# Editing a nanobody against a molybdopterin synthase subunit

The target is the molybdopterin synthase sulfur carrier subunit from Chloroflexota.

Target sequence: MQIRAYATLRDIMGRSTIEMAVGAGTTAGQVLARLSAGHPGLREKLWDADGQLTGFVTVLLNGRALEYLNGLDTLVADDDTMSLFPPVGGG

Starting nanobody, numbered sequentially along the chain: QVQLQESGGGLVQTGGSLRLSCKASGRTSSITSTAWSRQAPGKQREFVASISRSGGFTYYSGSVKGRFTVSRDNAKETVYLQMNDLKPEDSAVYYCAAYVDTADGDTIILTAYWGRGTQVTVSS

Backbone model:
Amino acid sequence: MQIRAYATLRDIMGRSTIEMAVGAGTTAGQVLARLSAGHPGLREKLWDADGQLTGFVTVLLNGRALEYLNGLDTLVADDDTMSLFPPVGGG
Amino acid sequence: QVQLQESGGGLVQTGGSLRLSCKASGRTSSITSTAWSRQAPGKQREFVASISRSGGFTYYSGSVKGRFTVSRDNAKETVYLQMNDLKPEDSAVYYCAAYVDTADGDTIILTAYWGRGTQVTVSS
Repeated sequence: MQIRAYATLRDIMGRSTIEMAVGAGTTAGQVLARLSAGHPGLREKLWDADGQLTGFVTVLLNGRALEYLNGLDTLVADDDTMSLFPPVGGG
Repeated sequence: QVQLQESGGGLVQTGGSLRLSCKASGRTSSITSTAWSRQAPGKQREFVASISRSGGFTYYSGSVKGRFTVSRDNAKETVYLQMNDLKPEDSAVYYCAAYVDTADGDTIILTAYWGRGTQVTVSS
């Protein structure tokens, strides 16, 4: 699957695109955890102390936000695209 | 380039505990994280827990959170899964996977290396 990082998240991850092969039964939470293991700046924005999403980073799977799917338990496939957007700045 | 071997599975009664080990060999310095997954007969493999190379970031599936603990010993290149308060629904083959980043131009390829699995059976 392909993961695309936008705006300031590109700087945190060092590249705009990450490719990973996923097997059957892989969840969005597992994908996000793998990305966070290599990118501490992403970990801090994405996860709260309880291991849940903060909501600061918007995560789309094939254009749909995870909260409209099964959240972290959403199954992913090799032909999926995940997009990460930084928090919208308050004025 | 990375080989993994799980151990520590077995038969245990409901409420019991087991500790699984995942020993890595080969190019272990390239591993960025390690995960445990499990597969019961006739079901899809499901994620259990993961740990970063540093050990500073862990992530658990909802079904095991509070009962299972993942940890690592970098000197032994081993990741552990401590499973407490086991239930019959935890019966499965448990696999570990190590994830390695490989650069390919402007893209990072994350590759998984899987172990052979270890059977856990929880009797009522």

Every structure here, and every verdict on whether an edit helps, harms or preserves binding, is computed rather than measured.

## CDR3 and the target's strand

Problem: Would ordering I108R give me a better binder than the starting design?

Solution: No, it is predicted to be worse. The binder's Ile108 rests against target Arg15 and Ile18 and forms a backbone hydrogen bond with target Glu19. The mutant cannot be placed reliably, perhaps because arginine brings a positive charge close to Arg15. The starting design remains the parent, meaning the best design so far.

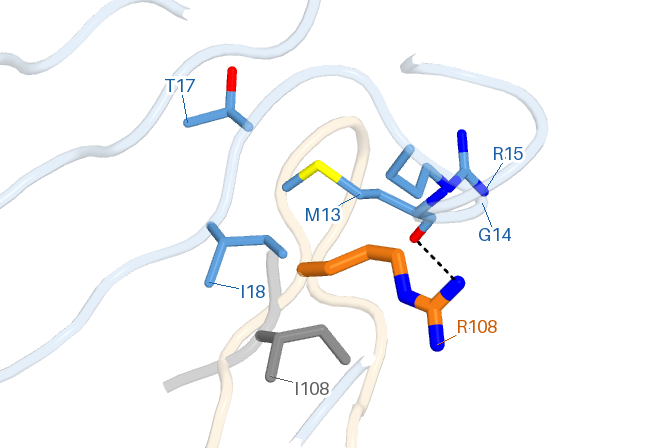
I108R near target Arg15 and Ile18, with the old side chain gray, the new one orange and target residues blue. Throughout, dashed lines are the polar contacts of just the one model drawn; the text counts only contacts that most of the models share.

Problem: How does a mutant with Y59L, G105P, D106I and I109V bind compared with the parent?

Solution: More weakly, by prediction. The parent's Tyr59 covers target Gly29, Ala33, Trp47 and Leu72, its Gly105 and Asp106 backbones hydrogen-bond to target Arg15, and its Ile109 touches target Glu19. The mutant has no dependable pose. A smaller residue at 59 or a proline stiffening the loop could matter, but these edits cannot be separated.

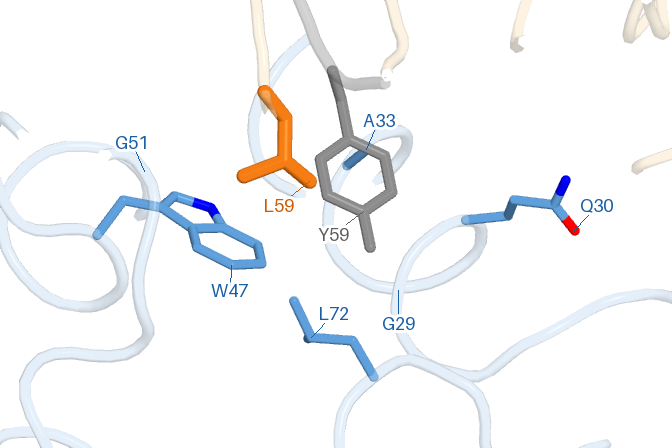
Y59L near target Gly29, Ala33, Trp47 and Leu72.

Problem: Could you say whether D106T is a favourable change?

Solution: No, it is computed to be unfavourable, and the binding mode becomes uncertain. The parent's Asp106 holds target Arg15 through its backbone, which threonine could also do, so that contact does not explain the result. Losing a negative charge near the arginine may contribute.

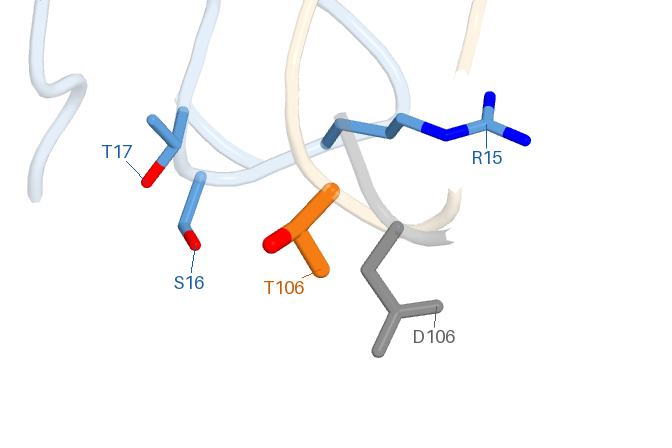
D106T laid onto the parent's pose, beside target Arg15, Ser16 and Thr17.

## CDR2 and CDR3 across the helix and strand

Problem: How do S52F, F57Q, Y59N and I108Y together alter the interaction?

Solution: The predicted interaction is diminished. In the parent, Ser52 meets target Ala37, while Phe57 lies across target Ala33, Ser36, Arg43 and Trp47, alongside the binder's own Tyr59. The mutant, which finds no settled position, trades both rings for polar amides and adds bulk at 52 and 108. Lost hydrophobic cover is one plausible cause.

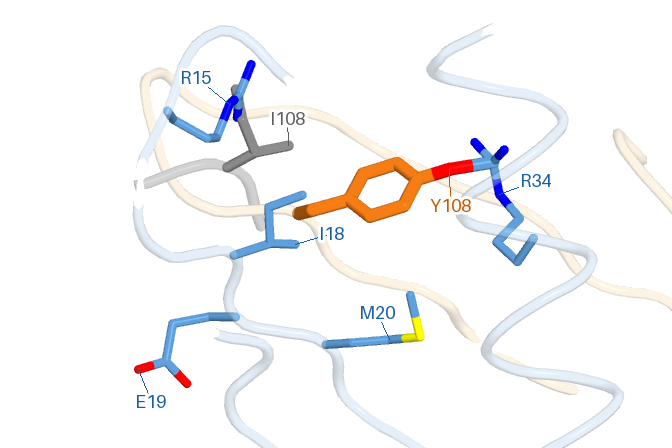
I108Y near target Arg15, Ile18 and Glu19.

Problem: If you tried F57N, Y99L, T107A and I109L together, what would you anticipate?

Solution: A decline in computed binding. The parent's Tyr99 hydrogen-bonds to target Gln30 and leans on target Arg34, and its Thr107 and Ile109 both touch target Glu19. Leucine cannot supply Tyr99's hydrogen bond, and asparagine offers less surface than Phe57. No trustworthy complex emerges to show which edit matters.

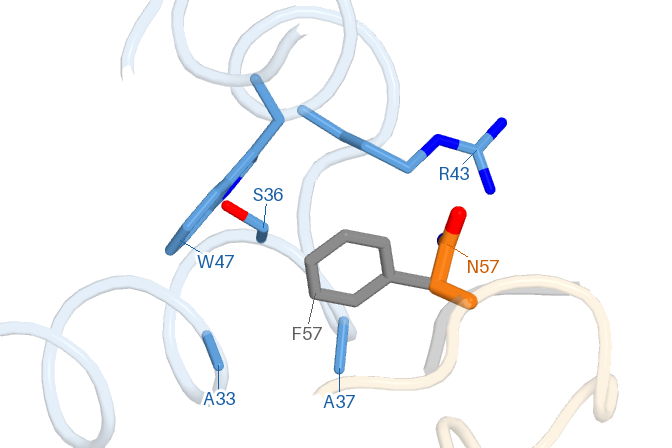
F57N laid onto the parent's pose, near target Ala33, Arg43 and Trp47.

Problem: Would ordering F57I, A103D, I109K and L110W together get me a better binder?

Solution: No, a worse one is expected. The parent's Leu110 pairs its backbone with target Glu19 and sits against target Met20, whereas its Ala103 only grazes target Arg15. The new charges look complementary to Arg15 and Glu19, yet the mutant's placement is unresolved. Crowding at 110 or the missing ring at 57 might outweigh them.

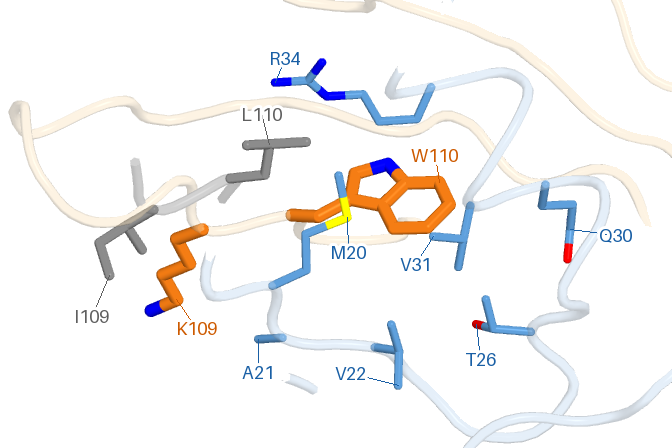
L110W and I109K near target Met20, Gln30 and Arg34.

Problem: How does the I109M mutant compare with the parent?

Solution: It is modelled as binding more weakly, with no clear docking position. The parent's Ile109 touches only target Glu19, which says little about why. Branching at the beta carbon favours an extended backbone, so isoleucine may support the strand pairing on either side better than flexible methionine does.

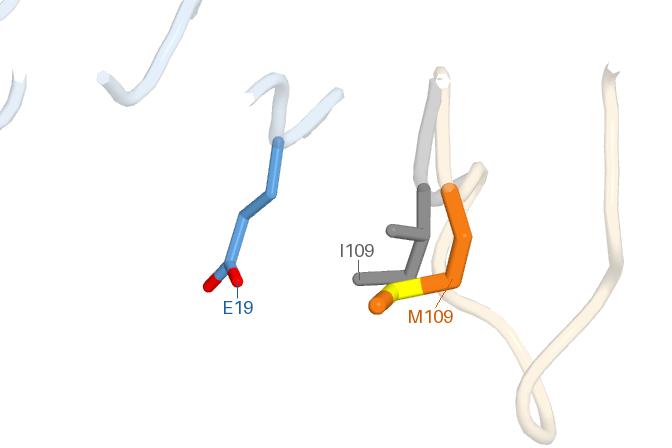
I109M laid onto the parent's pose, beside target Glu19.

Problem: Might I ask whether combining F57L, Y99L, I108T and L110F is favourable?

Solution: No, the prediction is unfavourable. The binder loses the ring facing target Trp47, the hydroxyl that reaches target Gln30 and some hydrophobic surface against target Ile18, while gaining bulk beside target Met20. Any of these could account for its failure to settle into a pose.

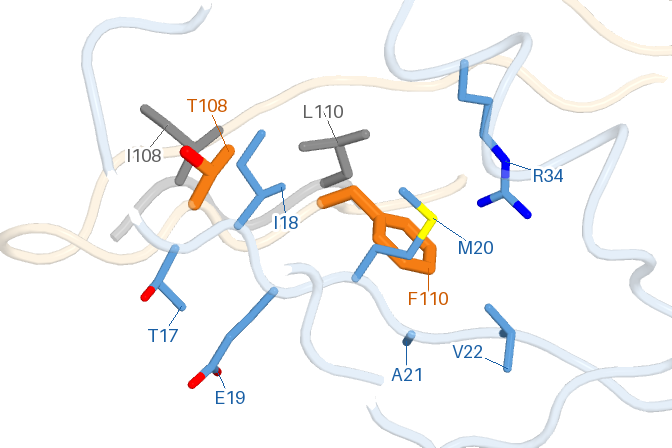
L110F and I108T laid onto the parent's pose, near target Ile18, Met20 and Arg34.

Problem: What do S50N, Y59A, Y99R and I108M together do to the interaction?

Solution: They diminish it in the model, leaving the orientation in doubt. The parent's Ser50 merely brushes target Ala33, but the other three positions make substantial contacts. Alanine removes most of the binder's Tyr59, and arginine at 99 would face target Arg34. Lost packing and charge repulsion are both possible explanations.

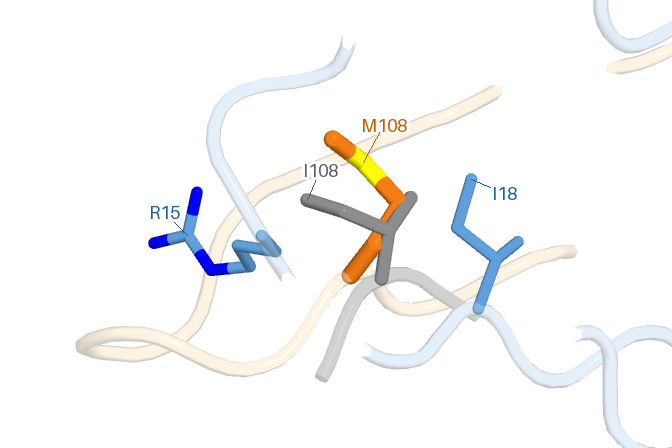
I108M laid onto the parent's pose, beside target Arg15 and Ile18.

Problem: What would you anticipate from T32N, F57N, Y59L and I108V together?

Solution: A predicted decline, without a credible bound arrangement. The parent's Thr32, in CDR1, hardly reaches target Ala37. The other edits shrink side chains that cover target Ala33, Trp47 and Ile18. As with the earlier replacement of both CDR2 rings, the result suggests that this surface needs covering, without isolating a cause.

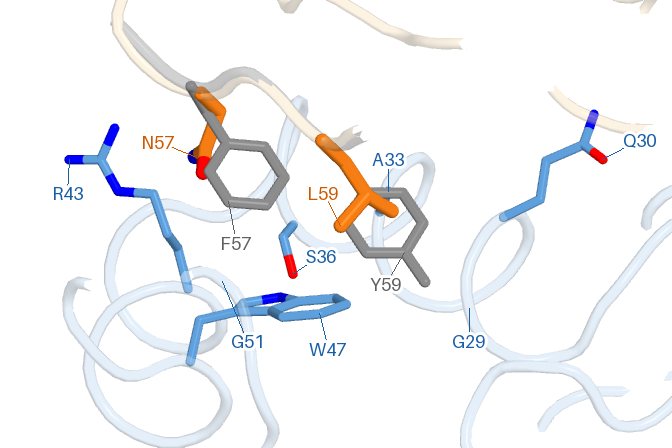
Y59L and F57N laid onto the parent's pose, near target Ala33, Arg43 and Trp47.

## CDR3 beside the target's Gln30 and Glu19

Problem: Would ordering Y99V alone give me a better binder?

Solution: No, the computation points to a worse one and cannot position it with confidence. Valine has neither the hydroxyl with which the binder's Tyr99 can bond to target Gln30 nor the broad ring that lies against target Arg34. This single edit shows that the position matters, probably for reach as well as hydrogen bonding.

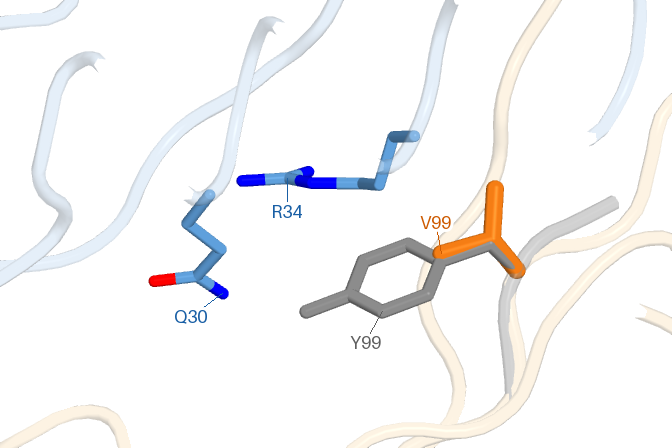
Y99V laid onto the parent's pose, near target Gln30 and Arg34.

Problem: How does a mutant with S33L, F57Y, T107N and I108Y bind relative to the parent?

Solution: More weakly, according to the prediction. The parent's Ser33 has only a glancing contact with target Ala37, and tyrosine preserves a ring at 57. The other two edits remove beta-branched residues beside target Ile18 and Glu19. The strand pairing may suffer, but the pose is too uncertain to tell.

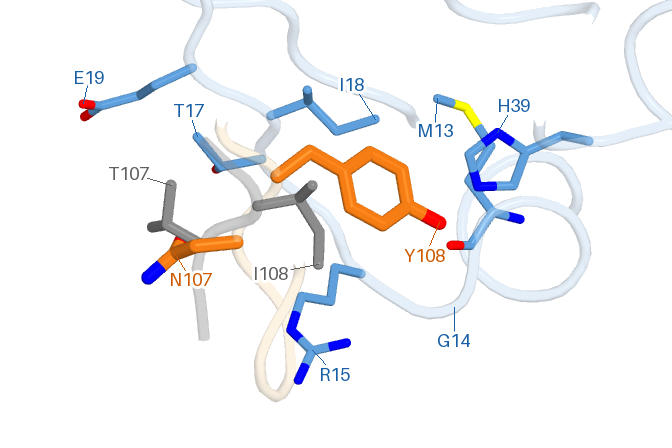
I108Y and T107N laid onto the parent's pose, near target Arg15, Ile18 and Glu19.

Problem: Would you mind telling me whether T107A alone is favourable?

Solution: No, it is predicted to be unfavourable, and no reliable complex results. The binder's Thr107 rests against target Glu19. Alanine offers less surface and is less inclined to form a strand, either of which could loosen the loop. The parent is still the starting design.

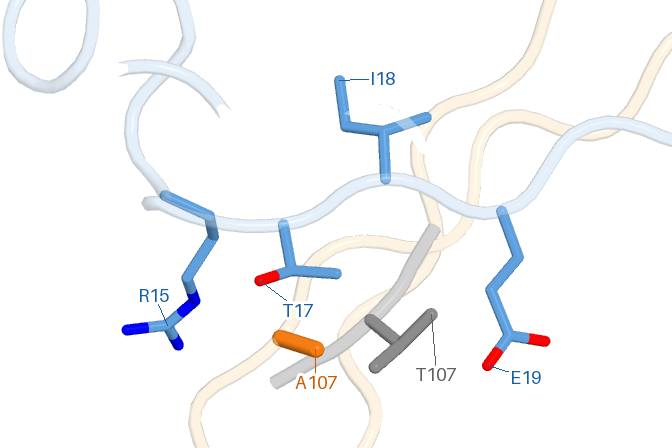
T107A near target Thr17, Ile18 and Glu19.

## Around the target's arginines

Problem: How does L110N alter the interaction?

Solution: The predicted interaction is greatly enhanced. Like leucine, the binder's Asn110 pairs its backbone with target Glu19 and touches target Met20, but it adds a hydrogen bond to target Arg34. Elsewhere, binder Thr32 gains a contact with target Gly38. A polar group apparently suits the neighbouring arginine better than a purely hydrophobic one. This mutant becomes the parent.

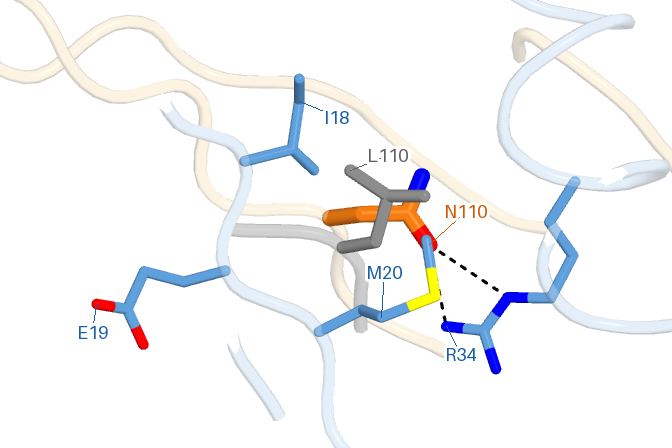
L110N near target Glu19, Met20 and Arg34.

Problem: If you tried S52E, R53W, G56S and N110E on this parent, what would you anticipate?

Solution: An improvement in predicted binding. The binder's Glu52 keeps the contact with target Ala37 and adds a salt bridge to target Arg43. Its Glu110 retains the contacts with target Glu19 and Met20, and now lies against target Arg34 in a salt bridge. Position 53 has no lasting contact before or after, and Ser56 gives up Gly56's backbone hydrogen bond to Arg43.

Elsewhere, binder Tyr59 regains target Leu72 and binder Tyr99 regains its bond to target Gln30, while binder Phe57 leaves target Ser36. The salt bridges are a likely reason for the gain, though no edit is tested alone. All four carry forward into the new parent.

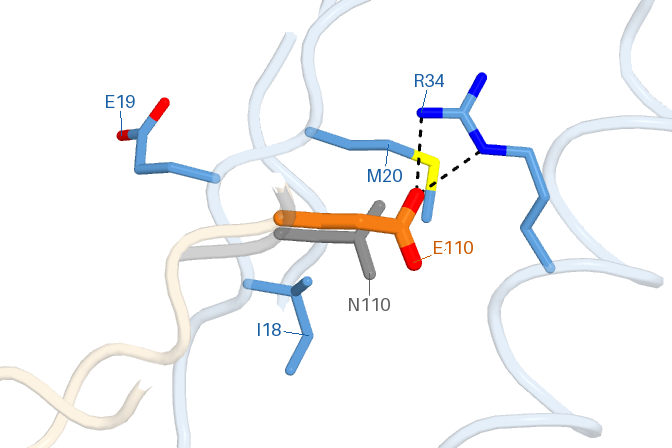
N110E near target Glu19, Met20 and Arg34.

Problem: Would ordering F57W, Y99W, D106Y and I108V together improve on what I have now?

Solution: No, this binder is predicted to be far worse, with no convincing pose. In this parent, Asp106 forms a salt bridge with target Arg10 and hydrogen bonds with target Ser16, including its backbone. Tyrosine cannot keep that salt bridge. The tryptophans may also crowd the helix, and valine shortens the side chain facing target Ile18, so the cause remains open.

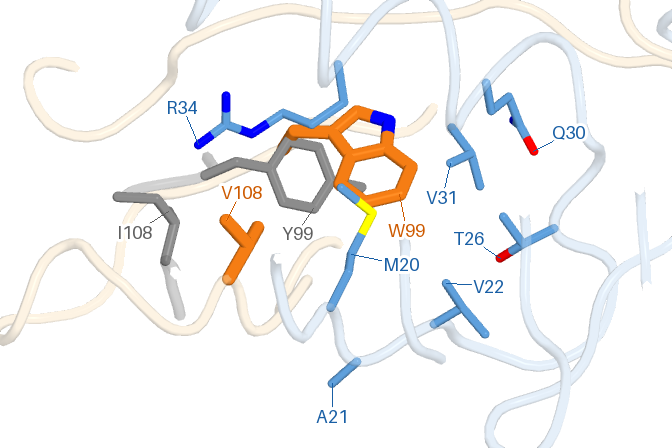
Y99W and I108V near target Met20, Gln30 and Arg34.

Problem: How does the I108L mutant bind compared with the parent?

Solution: About equally well, by prediction. The binder's Leu108 keeps isoleucine's contacts with target Arg15 and Ile18 and its backbone bonds with target Thr17 and Glu19. Binder Asp106 loses its bond to the backbone of target Ser16, and binder Thr107 loses touch with Thr17, at no evident cost. Similar size and hydrophobicity seem sufficient here. The parent keeps Ile108.

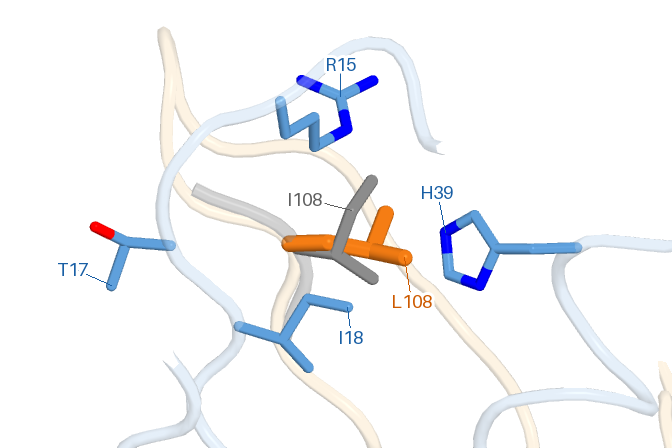
I108L near target Arg15, Thr17 and Ile18.

## What this target wants

The best design carries S52E, R53W, G56S and L110E. It is predicted to bind far better than the start, with a confidently modelled interface.

Final sequence: QVQLQESGGGLVQTGGSLRLSCKASGRTSSITSTAWSRQAPGKQREFVASIEWSGSFTYYSGSVKGRFTVSRDNAKETVYLQMNDLKPEDSAVYYCAAYVDTADGDTIIETAYWGRGTQVTVSS

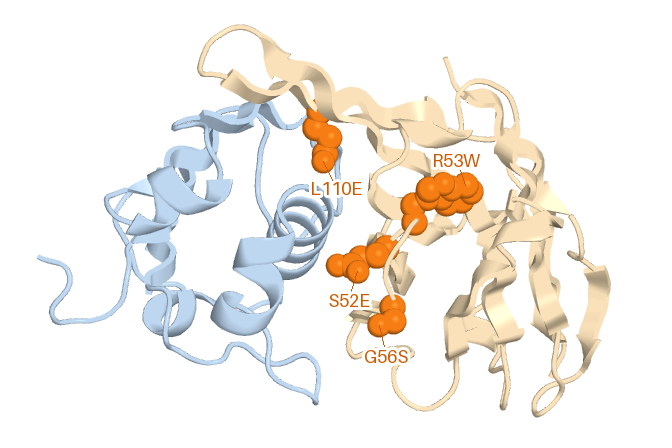
The final complex, with the target pale blue, the binder pale orange and side chains that differ from the start as orange spheres.

The predictions favour a CDR3 that pairs its backbone with target Thr17 and Glu19, with threonine at 107, isoleucine or leucine at 108 and isoleucine at 109. They also favour polar or acidic partners for the target's arginines. The clearest case is binder position 110 beside Arg34, where asparagine helps by itself and glutamate serves in the best design. Binder Asp106 meets Arg10, and binder Glu52, supported only in combination, meets Arg43.

Against the helix, the predictions favour keeping binder Tyr99 at target Gln30 and Arg34, and binder Phe57 and Tyr59 over target Ala33 and Trp47, although those two are only changed alongside other edits. In the framework, Gln44 touches target Ala24 and Gly25, Phe47 meets target Gln30, and Lys65 bonds to the backbone of target Asp50; none is varied.

The single edits argue against valine at 99, threonine at 106, alanine at 107, arginine at 108 and methionine at 109. More tentatively, the combinations argue against removing the CDR2 rings or placing bulky aromatics at 108 and 110.